Q: The target is a T9SS type B sorting domain-containing protein from Chryseobacterium.

Target sequence: MRTKSGCYIGQKNFSIFNIPNAISPNADGVNDTWKISGLENYPGTEVYLYDRQGAIIYKEIIKKKPFQWDGKYDSQPVATGNYWYTIKVSDGRIYNGWLLIKNR

Starting nanobody, numbered sequentially along the chain: EVQLVESGGGLVQPGGSLRLSCAASGFTISSYVMAWFRQAPGKEREFVAESDTSGLTAYGASVVGRFTMSRDDSKNTVYLQMNSLRAEDTAVYYCAAGDKGRYPGNFDYWGQGTLVTVSS

Computed backbone of the complex, before any changes:
């Protein structure tokens, strides 16, 4: 471990993520999935999506593949509405936000 | 010239509160992801809080529930409200900014830091 007062001590890389706040999974090829580039560089990151009652409708632990979610729960498209998410990045960051899912 | 200037650090008792400010110049924070980091002597720099222009926020696990980040785009300033302070919060606190035009991006701009000491 390189830990010194000065040039390198305490330095971590902290990527800035674009976390979209809306998707429209209607199979038209436009915004059909929820994609967050760069999470694959943080294996062990946990992604949770919740309905309005607080039930988990999607959970993924990030491995090496880019994250994306197709908007389905039990193989069925979820209803149009606002869902909230928690992303616990493996570097200790915790994101909370809302995702609008708009189906036809 | 890009500058980030932190202020508001000081000596505070455990359980106390402090509010840090970071004034930006040379760019408009409305287009940037803004963040707070901290570094205690002999330790790695630790993520504290992040706020983007859409209102998305993130916190480090060690501070969630105790610290609140906010931004005031009209004053080109971000704030860190620190409550329920503990000895392990003692560190130099740095303000940082990253351009939202690249994803994943990096924090490219850093302030000089403000010292917070939590001690009885």
């Amino acid at each position: 471990m390189r830990t010194k007062s000065g040039c390198y001590i305490g330095q971590k890389n902290f990527s800035i993520f674009n976390i979209p706040n809306a998707i429209s999974p209607n199979a038209d090829g436009v915004n059909d999935t929820w994609k967050i580039s760069g999470l694959e560089n943080y294996p062990g990151t946990e992604v949770y999506l919740y309905d309005r009652q607080g039930a988990i409708i999607y959970k993924e632990i990030i491995k090496k593949k880019p994250f994306q979610w197709d908007g389905k729960y039990d193989s069925q498209p979820v209803a149009t509405g606002n869902y909230w998410y928690t992303i616990k990045v493996s570097d200790g960051r915790i994101y909370n936000g809302w995702l609008l899912i708009k189906n036809r | 010239e890009v500058q980030l200037v932190e202020s508001g650090g000081g000596l505070v008792q455990p359980g106390g509160s402090l509010r840090l400010s970071c004034a930006a110049s040379g760019f408009t924070i409305s287009s940037y992801v803004m963040a707070w980091f901290r570094q205690a002597p002999g330790k790695e720099r630790e993520f504290v809080a992040e706020s983007d222009t859409s209102g998305l926020t993130a916190y480090g696990a060690s501070v969630v529930g105790r610290f609140t980040m906010s931004r005031d785009d009209s004053k080109n300033t971000v704030y860190l409200q620190m409550n329920s302070l503990r000895a392990e919060d003692t560190a130099v606190y740095y303000c940082a900014a990253g351009d939202k035009g690249r994803y994943p991006g990096n924090f490219d701009y850093w302030g000089q830091g403000t010292l917070v000491t939590v001690s009885s």

A: All structures and binding outcomes here are computed, not measured.

Q: The first mutant is G55S, at a CDR2 glycine with no steady target contact. Is it predicted to bind worse than the starting sequence?

A: No, they're comparable. Serine makes no steady contact either, which probably explains the indifference. The starting design remains the parent sequence.

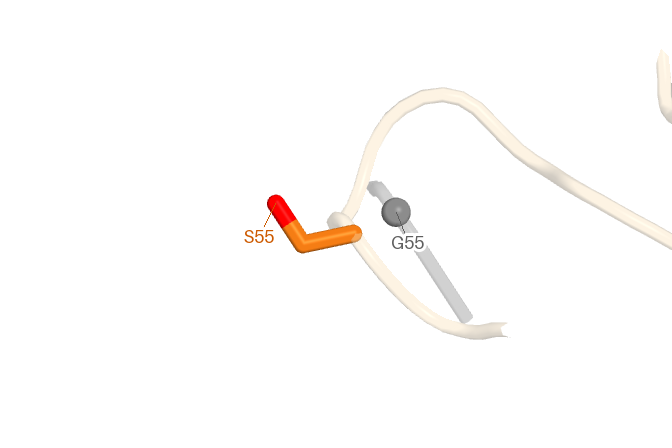
G55S, with no target residue near enough to draw; close-ups show old side chains gray, new ones orange and target residues blue. Only one of the repeated predictions is pictured each time, with dashes for its possible hydrogen bonds; some don't hold up in repeat predictions, and the text doesn't count them.

Q: Next come T57E and Y103R. In CDR2, T57 grazes the target's I94, Y95 and N96; in CDR3, Y103 rests against its I16, F17 and N18. True or false: these edits make a weaker predicted binder.

A: True, it becomes weaker, and the mutant cannot be placed reliably. Trading an aromatic ring for a charge beside a largely hydrophobic loop may hurt, but T57E could also be responsible.

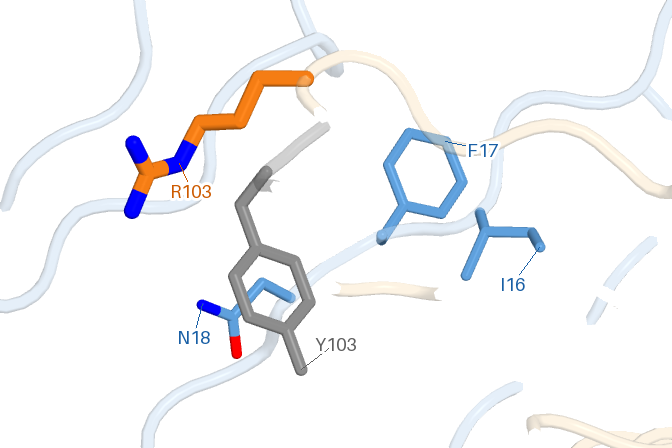
Y103R beside the target's I16, F17 and N18.

Q: In CDR2, E50 forms a salt bridge with the target's R93 and both hydrogen-bonds to and leans on its Y95, which A58 also touches. What is your best estimate: do E50W and A58Y together strengthen, weaken or preserve binding?

A: They weaken it greatly, by this estimate, leaving no dependable pose. Tryptophan cannot supply the salt bridge, and two large rings probably crowd the target's Y95.

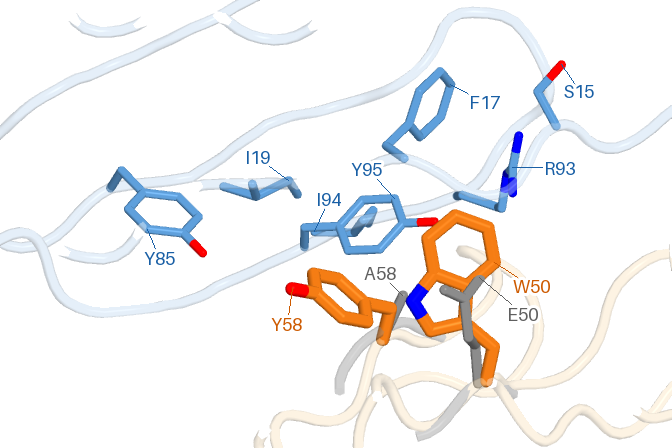
E50W and A58Y overlaid on the parent pose, near the target's R93, I94 and Y95.

Q: E50D shortens that same glutamate, while P104Y replaces a CDR3 proline lying against the target's S37 and G38. Would this mutant outcompete the parent sequence?

A: No, it is predicted to lose badly, and its placement is uncertain. Aspartate keeps the charge but may not reach the target's Y95, and tyrosine may be too bulky for the loop. Either could be the cause.

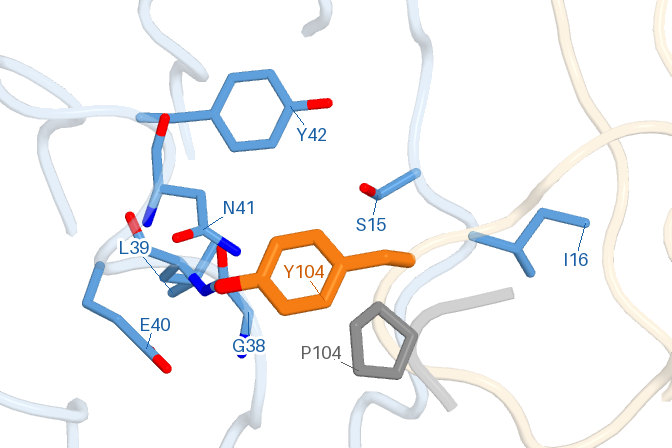
P104Y overlaid on the parent pose, near the target's S15, I16 and G38.

Q: V33 in CDR1 touches the target's I16, and G105 in CDR3 shares a backbone hydrogen bond with it. In the model, do V33I and G105Y tighten or loosen the complex?

A: They loosen it sharply, and no trustworthy pose emerges. Both add bulk around the same target residue, so crowding is plausible, though their effects cannot be separated.

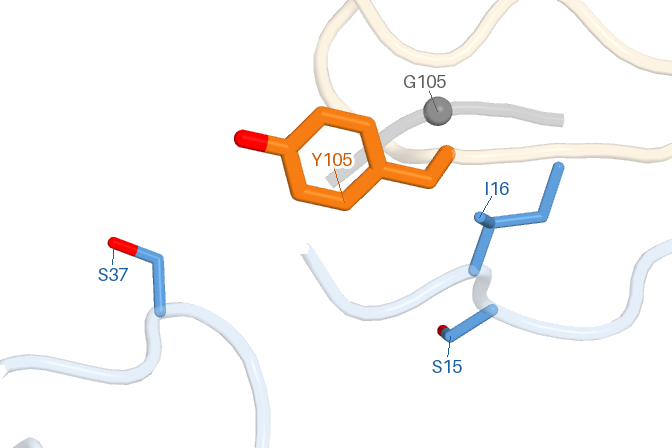
G105Y beside the target's S15, I16 and S37.

Q: L56 in CDR2 sits against the target's I19 and Y95, while N106 in CDR3 brushes its I16. Would L56Y with N106D be expected to mature affinity?

A: No, predicted affinity erodes severely, with no clear binding arrangement. Tyrosine may fit poorly where leucine sits, or aspartate may bring an unwelcome charge near the target's I16.

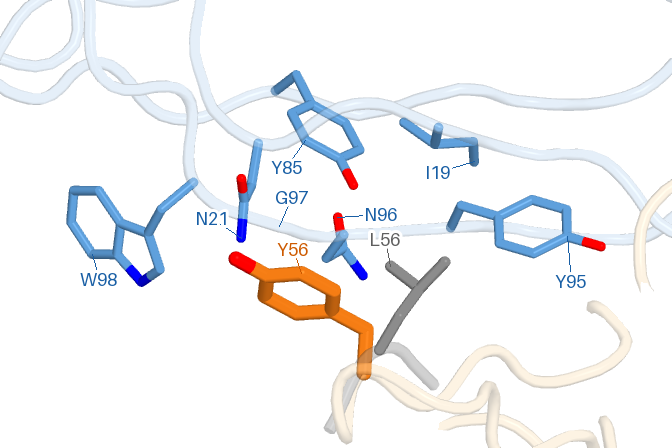
L56Y overlaid on the parent pose, near the target's I19, Y85 and Y95.

Q: E50M, A58L and P104H revisit the residues that contact the target's R93, Y95, S37 and G38. Is this mutant predicted to be worse at binding than the parent sequence?

A: Yes, far worse, and the model cannot settle on a pose. Methionine gives up glutamate's polar bonds while the other edits add volume. Any of these might contribute.

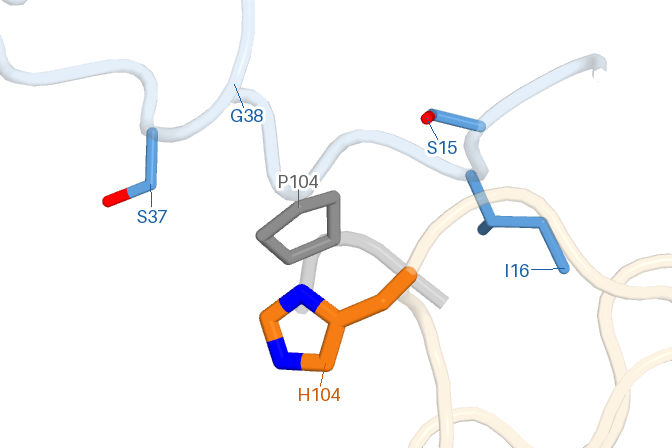
P104H overlaid on the parent pose, near the target's S15, I16, S37 and G38.

Q: V33D alone changes the valine touching the target's I16. True or false: it weakens predicted binding.

A: True, and by a lot; the mutant has no reliable placement. A carboxylate against isoleucine would lose water without gaining a polar partner, a likely reason that this spot favors a nonpolar residue.

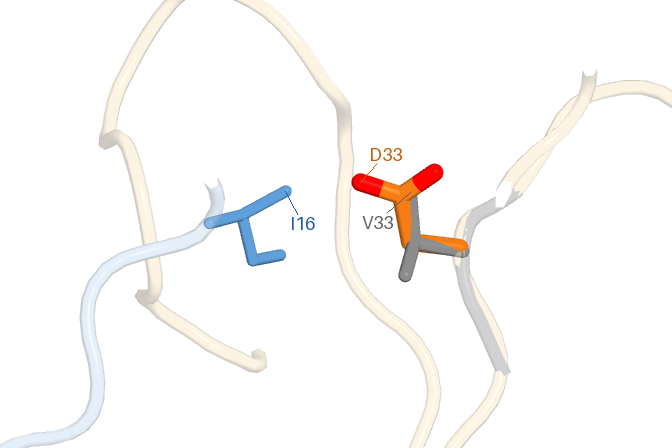
V33D overlaid on the parent pose, beside the target's I16.

Q: A58G removes the methyl group resting on the target's Y95. Would you estimate that it strengthens, weakens or preserves binding?

A: Strengthens, by this estimate. Glycine only skims the target's I94 and Y95, but the binder's T57 gains a backbone hydrogen bond to the target's N96, and framework E44 gains contact with the target's K12. Meanwhile E50 loses its salt bridge, and P104 leaves the target's S37 and G38. Removing the methyl probably lets CDR2 pair more closely with the target strand. A58G joins the parent sequence.

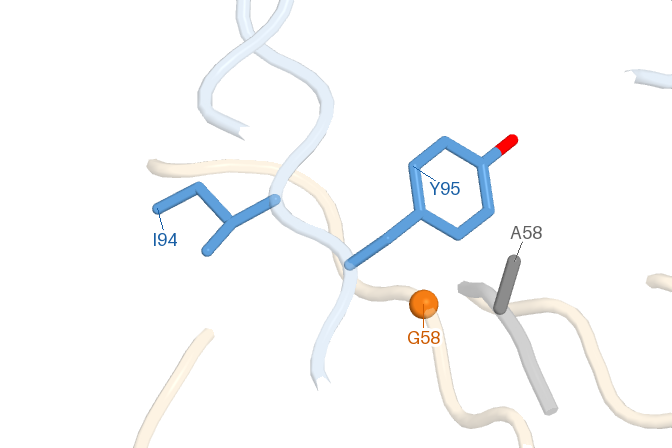
A58G beside the target's I94 and Y95.

Q: G58R replaces that glycine next to the target's I94 and Y95, and F107T replaces a CDR3 ring lying on its I16. Would this mutant outcompete the updated parent sequence?

A: No, it would plausibly lose by a wide margin, and its pose is unresolved. Arginine could obstruct the strand pairing, while threonine offers much less hydrophobic cover for the target's I16.

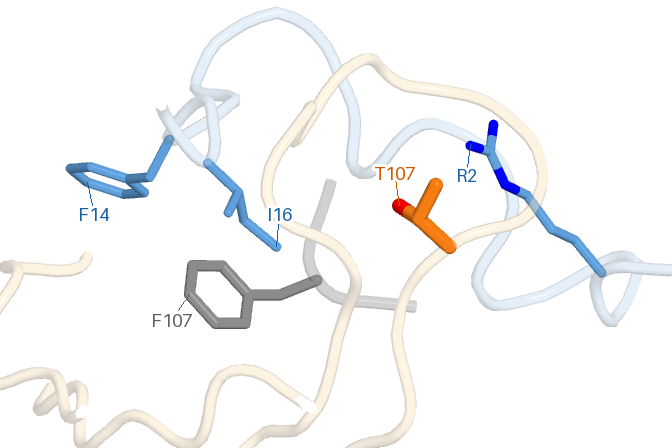
F107T overlaid on the parent pose, near the target's R2, F14 and I16.

Q: V33W puts a large aromatic group where valine meets the target's I16. Does it tighten or loosen the modelled complex?

A: It loosens the complex greatly, with no convincing pose. Taken with V33D, this suggests the position needs a side chain that is small as well as nonpolar.

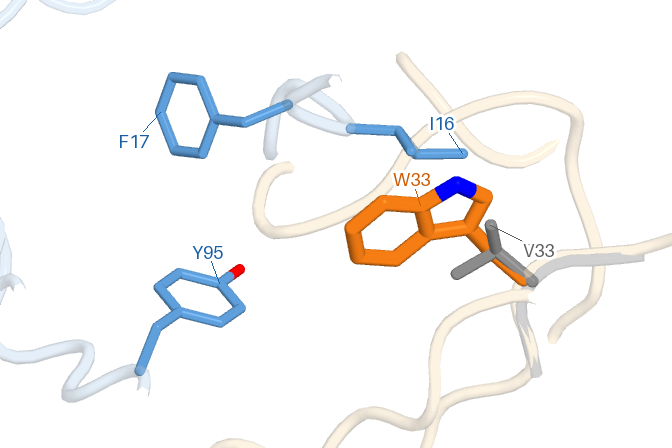
V33W overlaid on the parent pose, near the target's I16, F17 and Y95.

Q: Now consider L56W, T57M and D108Q. L56 contacts the target's I19 and Y95, T57 bonds to the backbone of its N96, and D108 in CDR3 grazes its R2. Is this expected to be an affinity-maturing change?

A: No, predicted affinity drops steeply, and the binder's position becomes uncertain. As with L56Y, a large ring may disturb the fit beside the target strand, but neither mutant tests that alone.

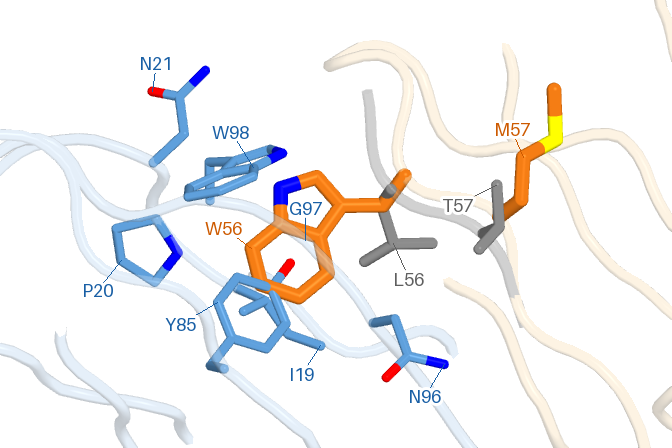
L56W and T57M overlaid on the parent pose, near the target's I19, Y85 and N96.

Q: S54 in CDR2 lightly touches the target's N21, and G101 in CDR3 has no steady partner. Is the S54R, G101D mutant predicted to bind worse than the parent sequence?

A: No, it's better. R54 hydrogen-bonds to the target's N18 and lies against its N21, adding a backbone hydrogen bond there. D101 finds no steady partner, and the binder's W110 loses contact with the target's I9. Arginine's reach and hydrogen-bond donors seem well suited to this polar loop, although the edits are not tested separately. Both carry forward.

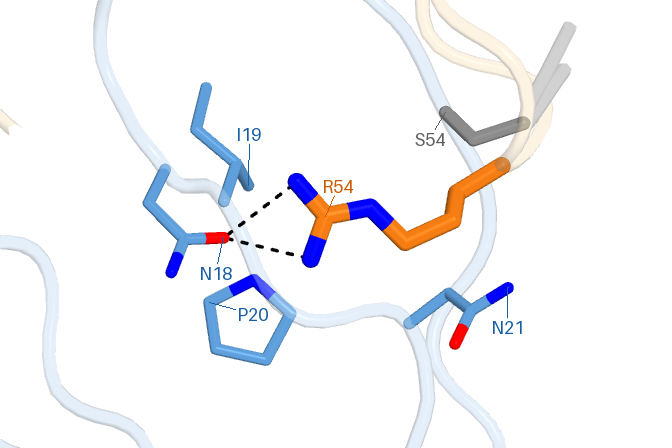
S54R beside the target's N18, I19, P20 and N21.

Q: P104G, N106E and D108N all lie in CDR3. P104 now just brushes the target's S15, N106 skims its N13, F14 and I16, and D108 has no steady contact. True or false: these edits weaken predicted binding.

A: False, it becomes stronger, and the pose shifts. G104 forms a backbone hydrogen bond with the target's I16, which proline, lacking an amide hydrogen, could not donate. E106 touches and hydrogen-bonds to the target's N13, while N108 remains without a steady partner. R54 also gains a bond to the backbone of the target's I19. Flexibility and longer reach may both help, and all three edits enter the parent sequence.

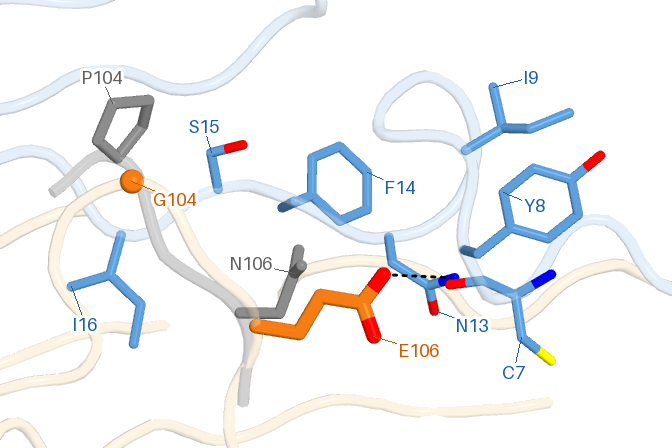
N106E and P104G near the target's N13, F14, S15 and I16.

Q: L56Q changes the leucine against the target's I19 and Y95, and G98H changes a CDR3 glycine grazing its I16. By your estimate, is binding strengthened, weakened or preserved?

A: Greatly weakened, by this estimate. Q56 keeps the same neighbors and H98 presses against the target's I16, but the pose shifts and R54 loses its backbone bond to the target's N21. A polar amide may suit leucine's site poorly, or histidine may push the binder out of position.

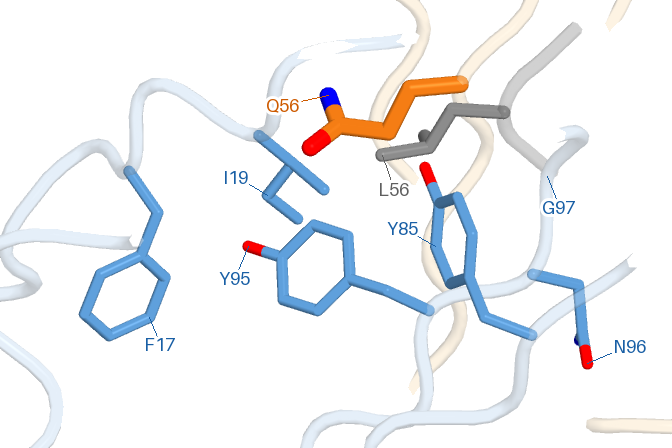
L56Q near the target's I19, Y85 and Y95.

Q: Next are R54K, T57Y and F107Y. R54 bonds to the target's N18, I19 and N21, T57 pairs with its N96, and F107 covers its I16. Would this mutant outcompete the parent sequence?

A: No, it is predicted to lose. K54 keeps the bonds to the target's N18 and I19 but lets go of N21, and Y57 loses the backbone pairing. Y107 still meets the target's I16, and L56 gains contact with the target's Y85. The lost hydrogen bonds probably outweigh that gain.

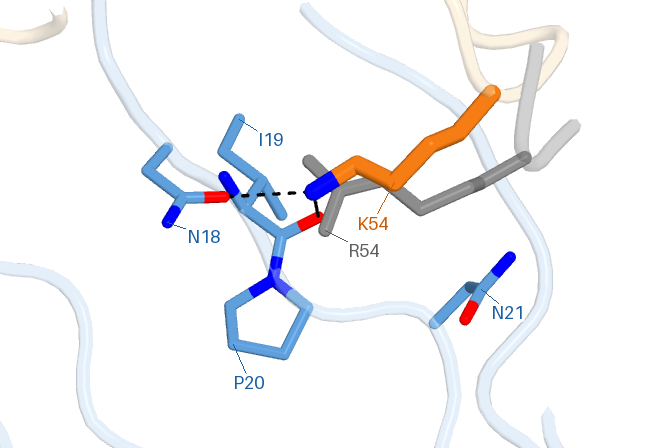
R54K beside the target's N18, I19, P20 and N21.

Q: G55 now brushes the target's N96 and G97, R102 in CDR3 grazes its I16, and E106 bonds to its N13. Do G55S, R102V and E106V tighten or loosen the modelled complex?

A: They loosen it considerably. S55 gains a hydrogen bond to the backbone of the target's W98, but V102 has no steady contact and V106 only skims the target's F14 and I16. R54 loses its backbone bond to the target's N21, and Y103 lifts off the target's I16 and F17. G55S was neutral in the starting design, so the CDR3 edits are the likelier cause.

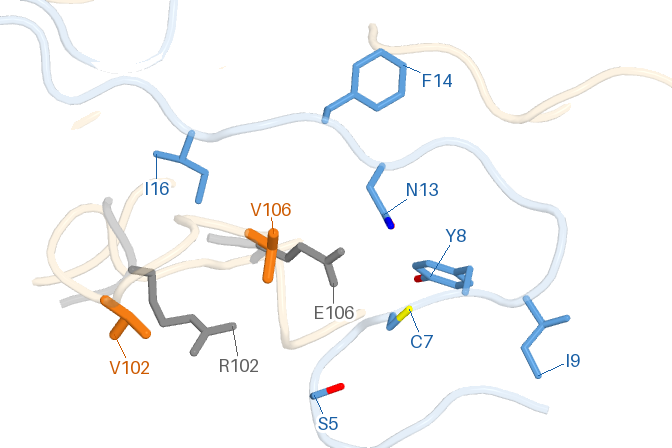
E106V and R102V near the target's N13, F14 and I16.

Q: G105A adds a methyl group to a glycine whose backbone bonds to the target's I16. Would that be expected to mature affinity?

A: No, it erodes predicted affinity. The backbone bond survives, but Y103 loses contact with the target's I16 and F17, and R54 loses its bond to the target's I19. Even a methyl seems to disturb how the loop sits, consistent with the G105Y mutant.

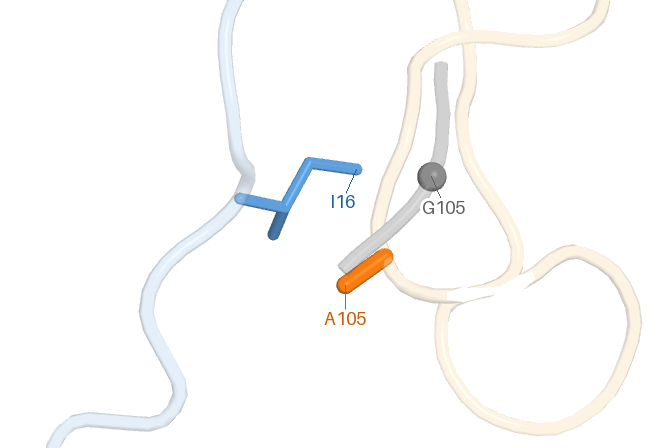
G105A beside the target's I16.

Q: Which design is best overall?

A: The parent sequence carrying S54R, A58G, G101D, P104G, N106E and D108N. It is predicted to bind far better than the starting design, with a confidently modelled interface.

Final sequence: EVQLVESGGGLVQPGGSLRLSCAASGFTISSYVMAWFRQAPGKEREFVAESDTRGLTGYGASVVGRFTMSRDDSKNTVYLQMNSLRAEDTAVYYCAAGDKDRYGGEFNYWGQGTLVTVSS

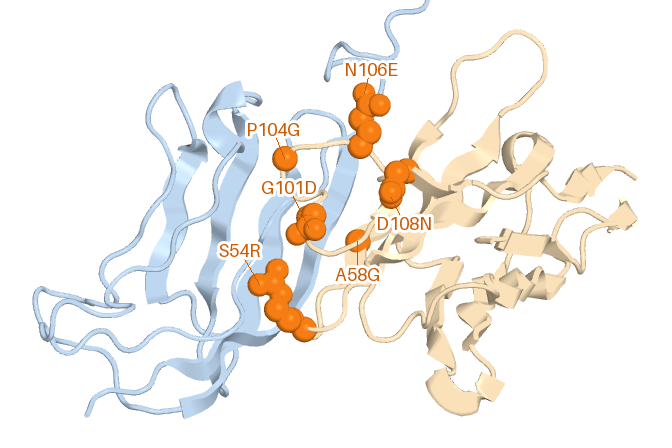
The final complex, with the target pale blue, the binder pale orange and side chains that differ from the start as orange spheres.

Q: What does this target want from a binder?

A: The predictions favor backbone pairing in two places. Along the target strand, the binder's T57, Y59 and A61 bond to N96, I94 and G92, respectively, helped by glycine at binder position 58. At the target's I16, the binder's G104 and G105 supply the backbone bonds, and even alanine at 105 is disfavored.

Around these, the modelled interface uses well-fitted hydrophobic side chains. The binder's small V33 and aromatic Y103 and F107 surround the target's I16, framework F37 and F47 meet the target's F14, and L56 lies against the target's I19 and Y95. Long polar side chains complete it: E50 reaches the target's Y95, R54 its N18 to N21 loop, and E106 its N13.

The predictions argue most directly against charge or a large ring at binder position 33, and against adding a side chain at 58 or 105. Replacing E50, L56 or T57 also fares poorly, though only in combination with other edits. On this target, added bulk often appears to cost more than it gains, especially where backbones need to meet.